The target is a DUF2000 domain-containing protein from Hyphomicrobiales.

Target sequence: MSEKAVILVDREIPLGFLANAVAVVSFSLGQAVDRICGGEVNDADGNLYRGVIHVPLPVLAATAPRMSQIREKIRSKGFLEVVAVDFTAQAQRPQTYEAYSEVMAGTLAGDIVHRTLALYGPRNLIDKLTGNLPLLR

Starting nanobody, numbered sequentially along the chain: DVQLVESGGGLVQPGGSLRLSCAASESIAGIKMLAWYRQGPGEQRELVAVIFSGGITNYADSVKGRFTISRDNAKNMVYLLMSNLRPEDTAVYYCNRNRDAPWGQGTQVTVSS

Structure prediction before any mutation:
């Protein structure tokens, strides 16, 4: 029962974009996998705090081409047990979801530019996909 | 110990449809992943379709567009709707939550003219 989550980010994007891109894929990942958050906790004074993700969520540095390679590997080698959430450069400009959808529909897979990629699944599969990537510094 | 019992298999002609059912002995609401696998004659068991607790689904390329996995947490059921069936879909189909959990008997699907 060992699962792992990771977020891959392009370290070359500006810090504000990076923070937003990480937040976007984290939100979608949380909807995709029920109960990925732990229960409420107390501090020493008894104040309650809402649960946060209960598995480690390392943020790893990866170039956009590397993220695309990983995503294609997931597609082509049938990593069906892995949830993948993509945030792409194509998602940054459109002001509505409909406009974003149209841009994506007009973009070939080889032309997609990843900003972040969140993955969740069995530890051995996630490690196979991301094991050589360094933590973001 | 959740037990999963498969049913709904049978003999069908190419191009036909079947709906497989998987009945759970206990609540499936808390189970993060449920899946259908299949094992054809002389082959290894392969993952066919996955449904996650949040509703996201993944399909093997060989069945994409033809098969639909679903879950009904209220009824403790998992389904596999198979359409446009082909002879290569002939297999024993299994429902399970992961490869390490005990396997049920499965349900035979045979696609033959």
């Amino acid at each position: 029962m060992s699962e792992k989550a990771v977020i891959l980010v392009d370290r070359e994007i500006p810090l504000g974009f990076l923070a937003n891109a990480v937040a976007v894929v984290s939100f979608s990942l949380g909807q995709a996998v029920d109960r990925i958050c732990g229960g409420e906790v107390n501090d020493a004074d008894g104040n309650l705090y809402r649960g946060v993700i209960h598995v480690p969520l390392p943020v790893l540095a990866a170039t956009a081409p590397r993220m695309s390679q990983i995503r294609e590997k997931i597609r082509s080698k049938g990593f069906l047990e892995v949830v993948a959430v993509d945030f792409t450069a194509q998602a940054q400009r459109p002001q509505t979801y409909e406009a974003y959808s149209e841009v994506m529909a007009g973009t070939l897979a080889g032309d997609i530019v990843h900003r972040t990629l969140a993955l969740y699944g069995p530890r051995n599969l996630i490690d196979k996909l991301t094991g050589n990537l360094p933590l973001l510094r | 110990d959740v037990q999963l019992v498969e049913s709904g298999g049978g003999l069908v002609q190419p191009g036909g449809s079947l709906r497989l059912s998987c009945a759970a002995s206990e609540s499936i609401a808390g189970i993060k992943m449920l899946a259908w696998y299949r094992q054809g004659p002389g082959e290894q068991r392969e993952l066919v379709a996955v449904i996650f607790s949040g509703g996201i689904t993944n399909y093997a390329d060989s069945v994409k567009g033809r098969f639909t996995i679903s879950r009904d947490n209220a009824k403790n059921m998992v389904y596999l709707l198979m359409s446009n069936l082909r002879p290569e879909d002939t297999a024993v189909y299994y429902c399970n939550r992961n490869r390490d959990a005990p396997w049920g008997q499965g349900t035979q699907v045979t696609v033959s003219s």

All structures and binding outcomes described here are computed predictions, and none comes from an assay.

The first mutant, N58->F in the binder's CDR2, is predicted to bind far less strongly than the starting design, which remains the running best. N58 rests against target L80 and hydrogen-bonds to the backbone of target L80 and V82, whereas the mutant cannot be placed on the target with confidence. A phenyl ring cannot form these bonds, which probably help anchor the binder.

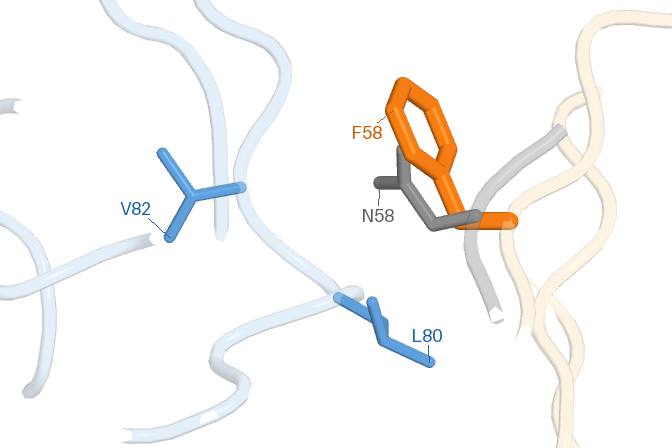
N58->F is shown beside target L80 and V82, with the old side chain in gray, the new one in orange and target residues in blue. Each close-up shows one of several predicted models, with close polar atoms joined by dashes; the text goes by what most predictions agree on, which may be fewer bonds.

The substitution R99->G, in CDR3, lowers predicted affinity and is set aside. The arginine only grazes target E81, yet without it the binding geometry becomes uncertain. So slight a contact explains little, although losing a positive charge near the glutamate, or loosening the loop, may contribute.

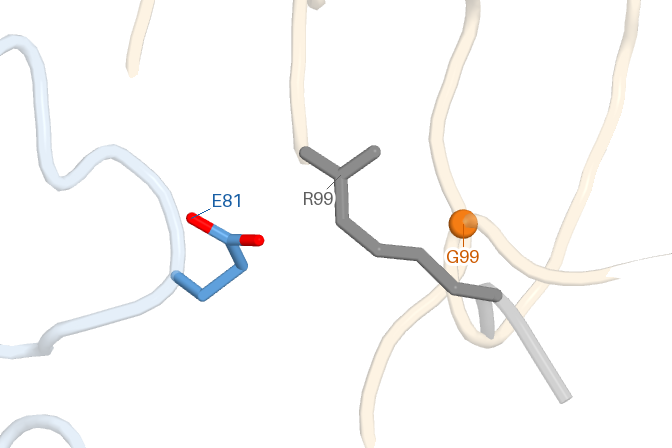
R99->G is shown with target E81.

In the G30->A mutant, the modelled interaction is about as strong as before, and the running best is unchanged. Glycine and alanine at this CDR1 position both just brush target R35, so the added methyl group appears to have little to do.

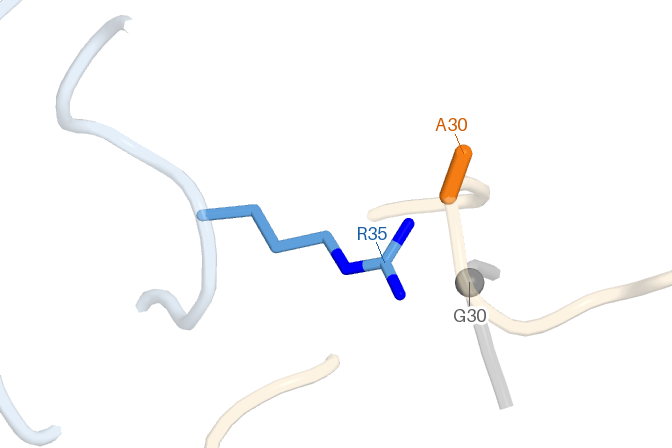
G30->A is shown with target R35.

Once F52->Y is introduced into CDR2, the predicted interaction weakens, and the substitution is not kept. F52 lies against target E81 and V83, while the tyrosine mutant has no reliable placement. The added hydroxyl may be awkward to accommodate in this version of the loop, but there are no dependable contacts to confirm it.

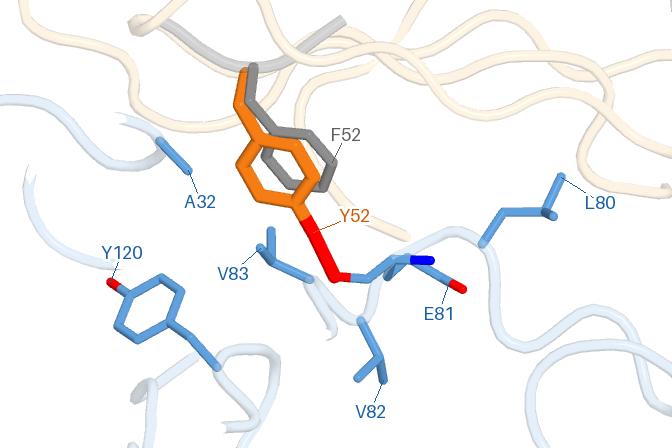
F52->Y is shown among target A32, L80, E81, V82, V83 and Y120.

The model indicates that S53->I greatly weakens the interface, so serine stays. This CDR2 residue sits against target D34 and hydrogen-bonds to its backbone; with isoleucine, no convincing complex emerges. A bulky, branched side chain plausibly crowds a place where the two chains approach closely.

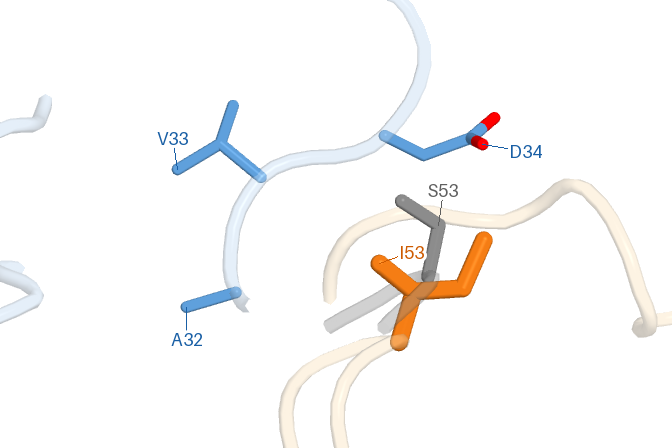
S53->I is shown beside target A32, V33 and D34.

G54->H, next along CDR2, is expected to weaken binding severely and is discarded. G54 forms a backbone-to-backbone hydrogen bond with target A32, and the histidine mutant finds no dependable binding position. Glycine probably supplies the close approach or backbone conformation that this bond requires.

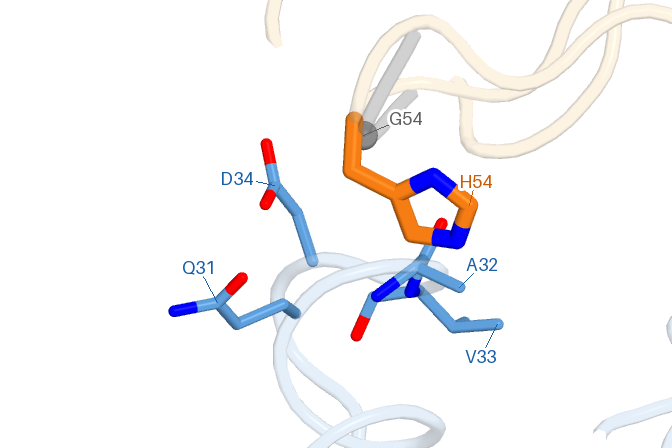
G54->H is laid onto the earlier design's pose, with target Q31, A32, V33 and D34.

The G30->M mutant seems, by prediction, to bind about as strongly as the running best and does not replace it. Methionine turns a glancing contact with target R35 into real packing, but binder G54 loses its backbone bond to target A32. The two changes may offset each other; as with alanine, a larger residue here brings no net gain.

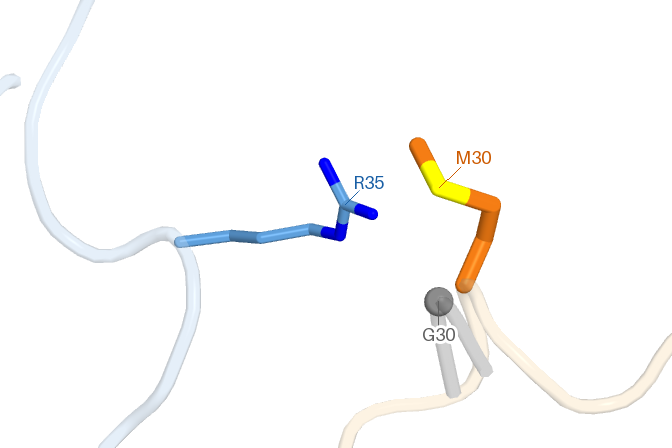
G30->M is shown with target R35.

The effect of S53->V is a large fall in predicted affinity, and it is dropped. Serine's contact and backbone hydrogen bond with target D34 again give way to an unresolved complex. Valine is smaller than isoleucine but also branches at the beta carbon, suggesting that bulk near the backbone is the shared difficulty.

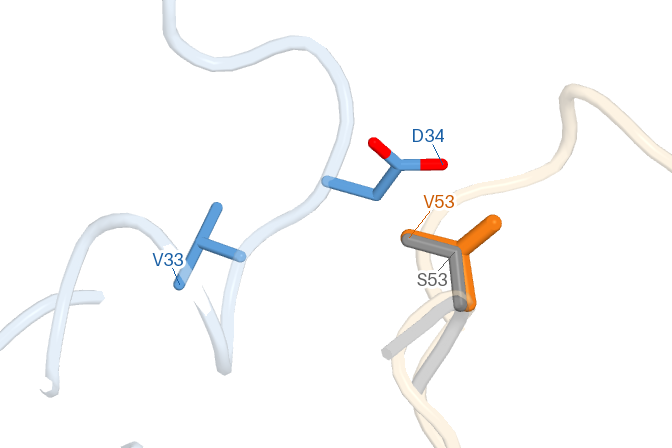
S53->V is shown beside target V33 and D34.

In the I56->Y mutant, the computed interaction is strengthened, and this design becomes the running best. Isoleucine at this CDR2 position contacts only target A32. Tyrosine keeps that contact, reaches target V83 and hydrogen-bonds to the backbone of target A84. The gain likely reflects a ring that covers more nonpolar surface while delivering its hydroxyl to a backbone partner on the strand.

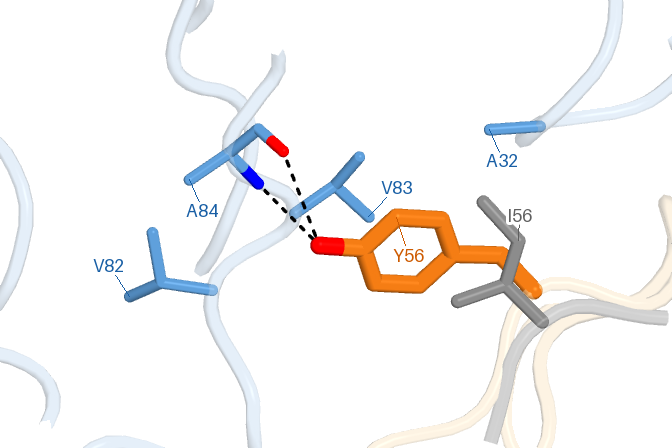
I56->Y is shown with target A32, V82, V83 and A84.

With G55->N added in CDR2, the predicted interaction strengthens, and the substitution is carried forward alongside Y56. Both glycine and asparagine make only marginal contact with target A32, but binder S53 gains a hydrogen bond to target D34. The benefit may therefore be indirect: asparagine tolerates many of the turn conformations open to glycine and could settle the loop in a useful shape.

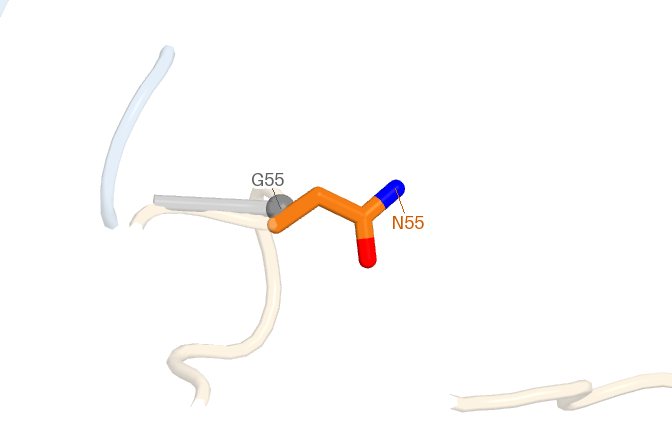
G55->N is shown, with no target residue close enough to be drawn.

According to the model, I31->S in CDR1 weakens the interface, so it is not adopted. Neither residue touches the target consistently, but binder S53 trades its newly gained hydrogen bond to target D34 for simple packing. The isoleucine may support the arrangement of the binding loops from within the nanobody.

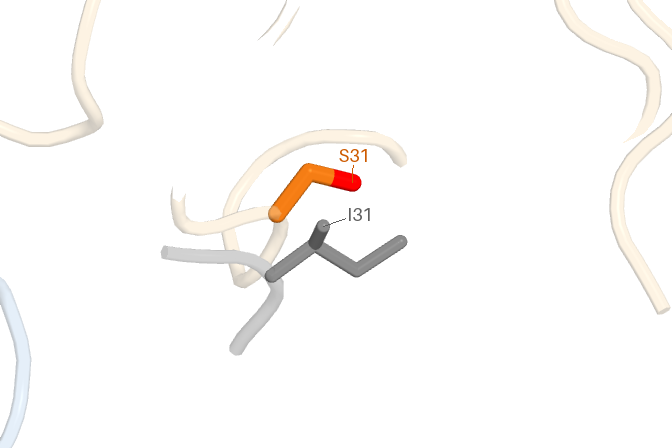
I31->S is shown, with no target residue near enough to appear.

K32->G, also in CDR1, is expected to weaken binding, and lysine is retained. K32 lies against target V33, whereas glycine manages only a faint contact with target R35. Lysine's long aliphatic stem suits a valine surface, and removing it probably costs packing while making the loop more flexible.

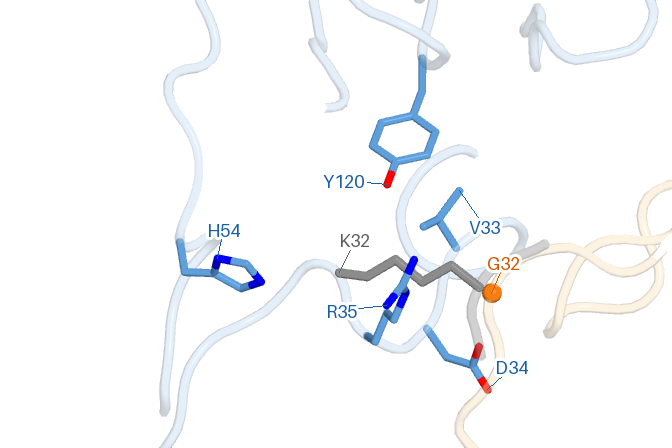
K32->G is shown among target V33, D34, R35, H54 and Y120.

Made now alongside N55 and Y56, the F52->Y mutant appears to have about the same predicted affinity as the running best, which stays in place. Tyrosine keeps phenylalanine's contacts with target E81 and V83, adds target V33 and Y120, and hydrogen-bonds to the E81 backbone. Binder N55 also gains contact with target Q31 and backbone bonds to Q31 and A32. However, three hydrogen bonds disappear: binder S53 to target D34, binder Y56 to the target A84 backbone, and binder N58 to the target V82 backbone. Gains and losses seem to cancel, and the contrast with the earlier F52->Y mutant suggests that tolerance of the hydroxyl depends on the surrounding loop.

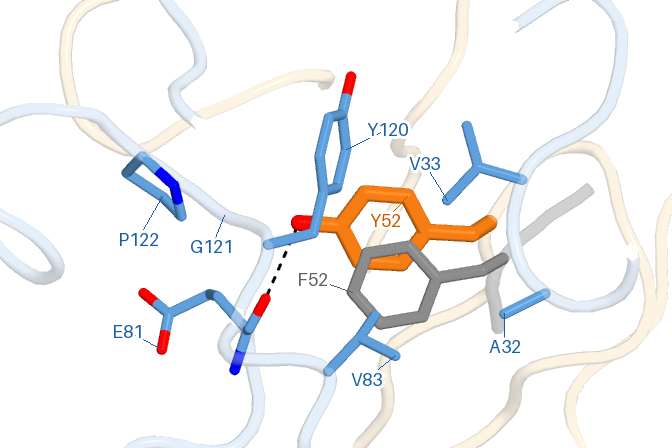
F52->Y is shown with nearby target residues, including V33, E81, V83 and Y120.

S53->G raises predicted affinity and joins N55 and Y56 in the new running best. Serine's hydrogen bonds to target D34, including the one to its backbone, are replaced by a backbone-to-backbone bond with target V33. Taken with the isoleucine and valine mutants, this suggests that a close main-chain fit matters more at position 53 than the serine hydroxyl does.

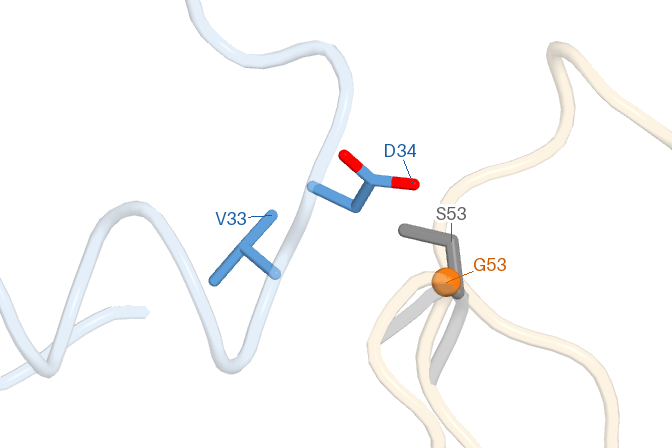
S53->G is shown beside target V33 and D34.

In the N98->F mutant, the predicted interaction is greatly weakened, and the substitution is rejected. This CDR3 position has no stable target contact with either side chain, yet the interface shifts. Binder A29 loses its backbone hydrogen bond to target R35, binder K32 leaves target V33, and the backbone bond of binder G53 moves from target V33 to A32. The large ring may displace CDR1 from within the binder.

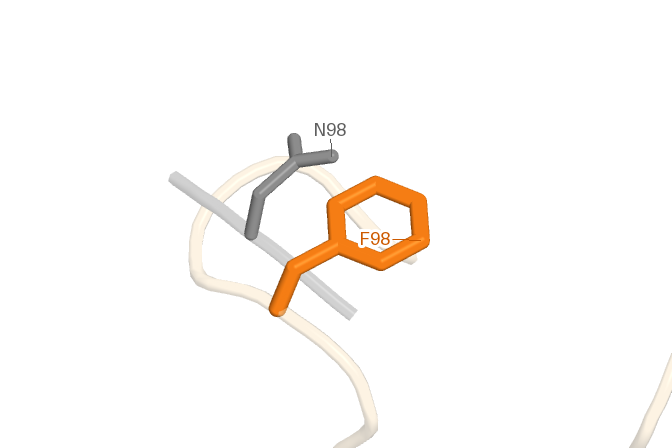
N98->F is shown, with no target residue within drawing distance.

When I31->S is introduced into the design carrying G53, the modelled interaction weakens, and isoleucine again stays. Serine brushes target D34, where isoleucine has no steady contact. Binder G53 and G54 gain backbone bonds to target A32 and Q31 respectively, and binder R71 forms a salt bridge with target D34. Meanwhile, binder A29 loses its bond to target R35, and binder K32 and G53 lose their hold on target V33. The new polar contacts apparently fail to compensate, consistent with I31 helping to position the loops.

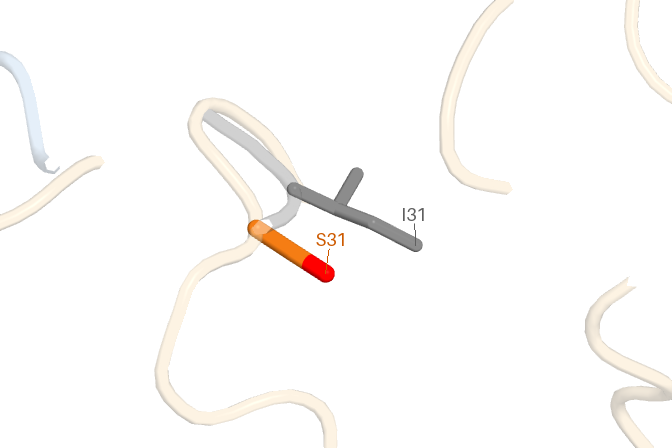
I31->S is shown, with no target residue close enough to be included.

The model predicts that M33->F in CDR1 weakens the interface greatly, so methionine is kept. Both side chains lie against target E81, but in the mutant binder K32 loses its contact with target V33. A rigid ring may disturb the loop where flexible methionine fits, although this single loss does not fully explain so large an effect.

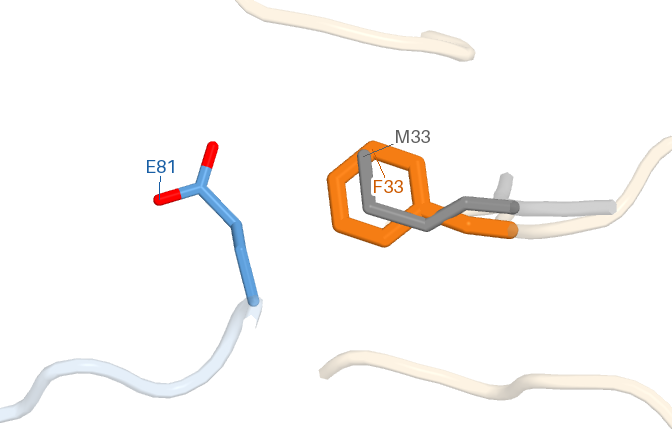
M33->F is shown with target E81.

The best design overall combines I56->Y, G55->N and S53->G, all in CDR2. It is predicted to bind far better than the starting nanobody, with moderate confidence in the modelled interface.

Final sequence: DVQLVESGGGLVQPGGSLRLSCAASESIAGIKMLAWYRQGPGEQRELVAVIFGGNYTNYADSVKGRFTISRDNAKNMVYLLMSNLRPEDTAVYYCNRNRDAPWGQGTQVTVSS

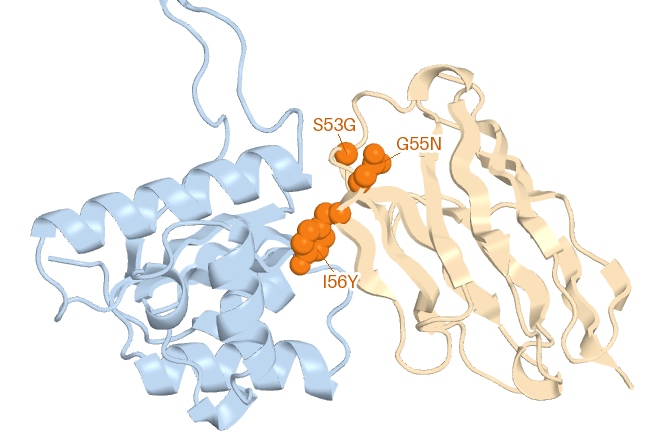
The final complex is shown with the target in pale blue, the binder in pale orange and the side chains that differ from the start as orange spheres.

The predictions favor a binder that engages two stretches of this target, largely through backbone hydrogen bonds and nonpolar packing. Along target A32 to I36, they favor glycines at binder positions 53 and 54, bonding to the V33 and A32 backbone, with asparagine beside them at 55. The long side chain of binder K32 covers target V33 and I36, and the backbone of binder A29 bonds to target R35. Along target L80 to A84, they favor binder N58 for its bonds to the L80 and V82 backbone, and Y56 for packing against A32 and V83 while bonding to the A84 backbone. Binder F52 provides an aromatic surface for target E81, V83 and Y120, flexible M33 meets E81, and framework L47 and CDR2 V50 cover L80.

The predictions disfavor branched side chains at binder position 53, histidine at 54, phenylalanine at 33, 58 or 98, and trimming I31, K32 or R99, even though I31, N98 and R99 have little direct contact with the target. Alanine or methionine at 30 and tyrosine at 52 offer no predicted advantage, so added contacts appear worthwhile chiefly when the existing ones survive.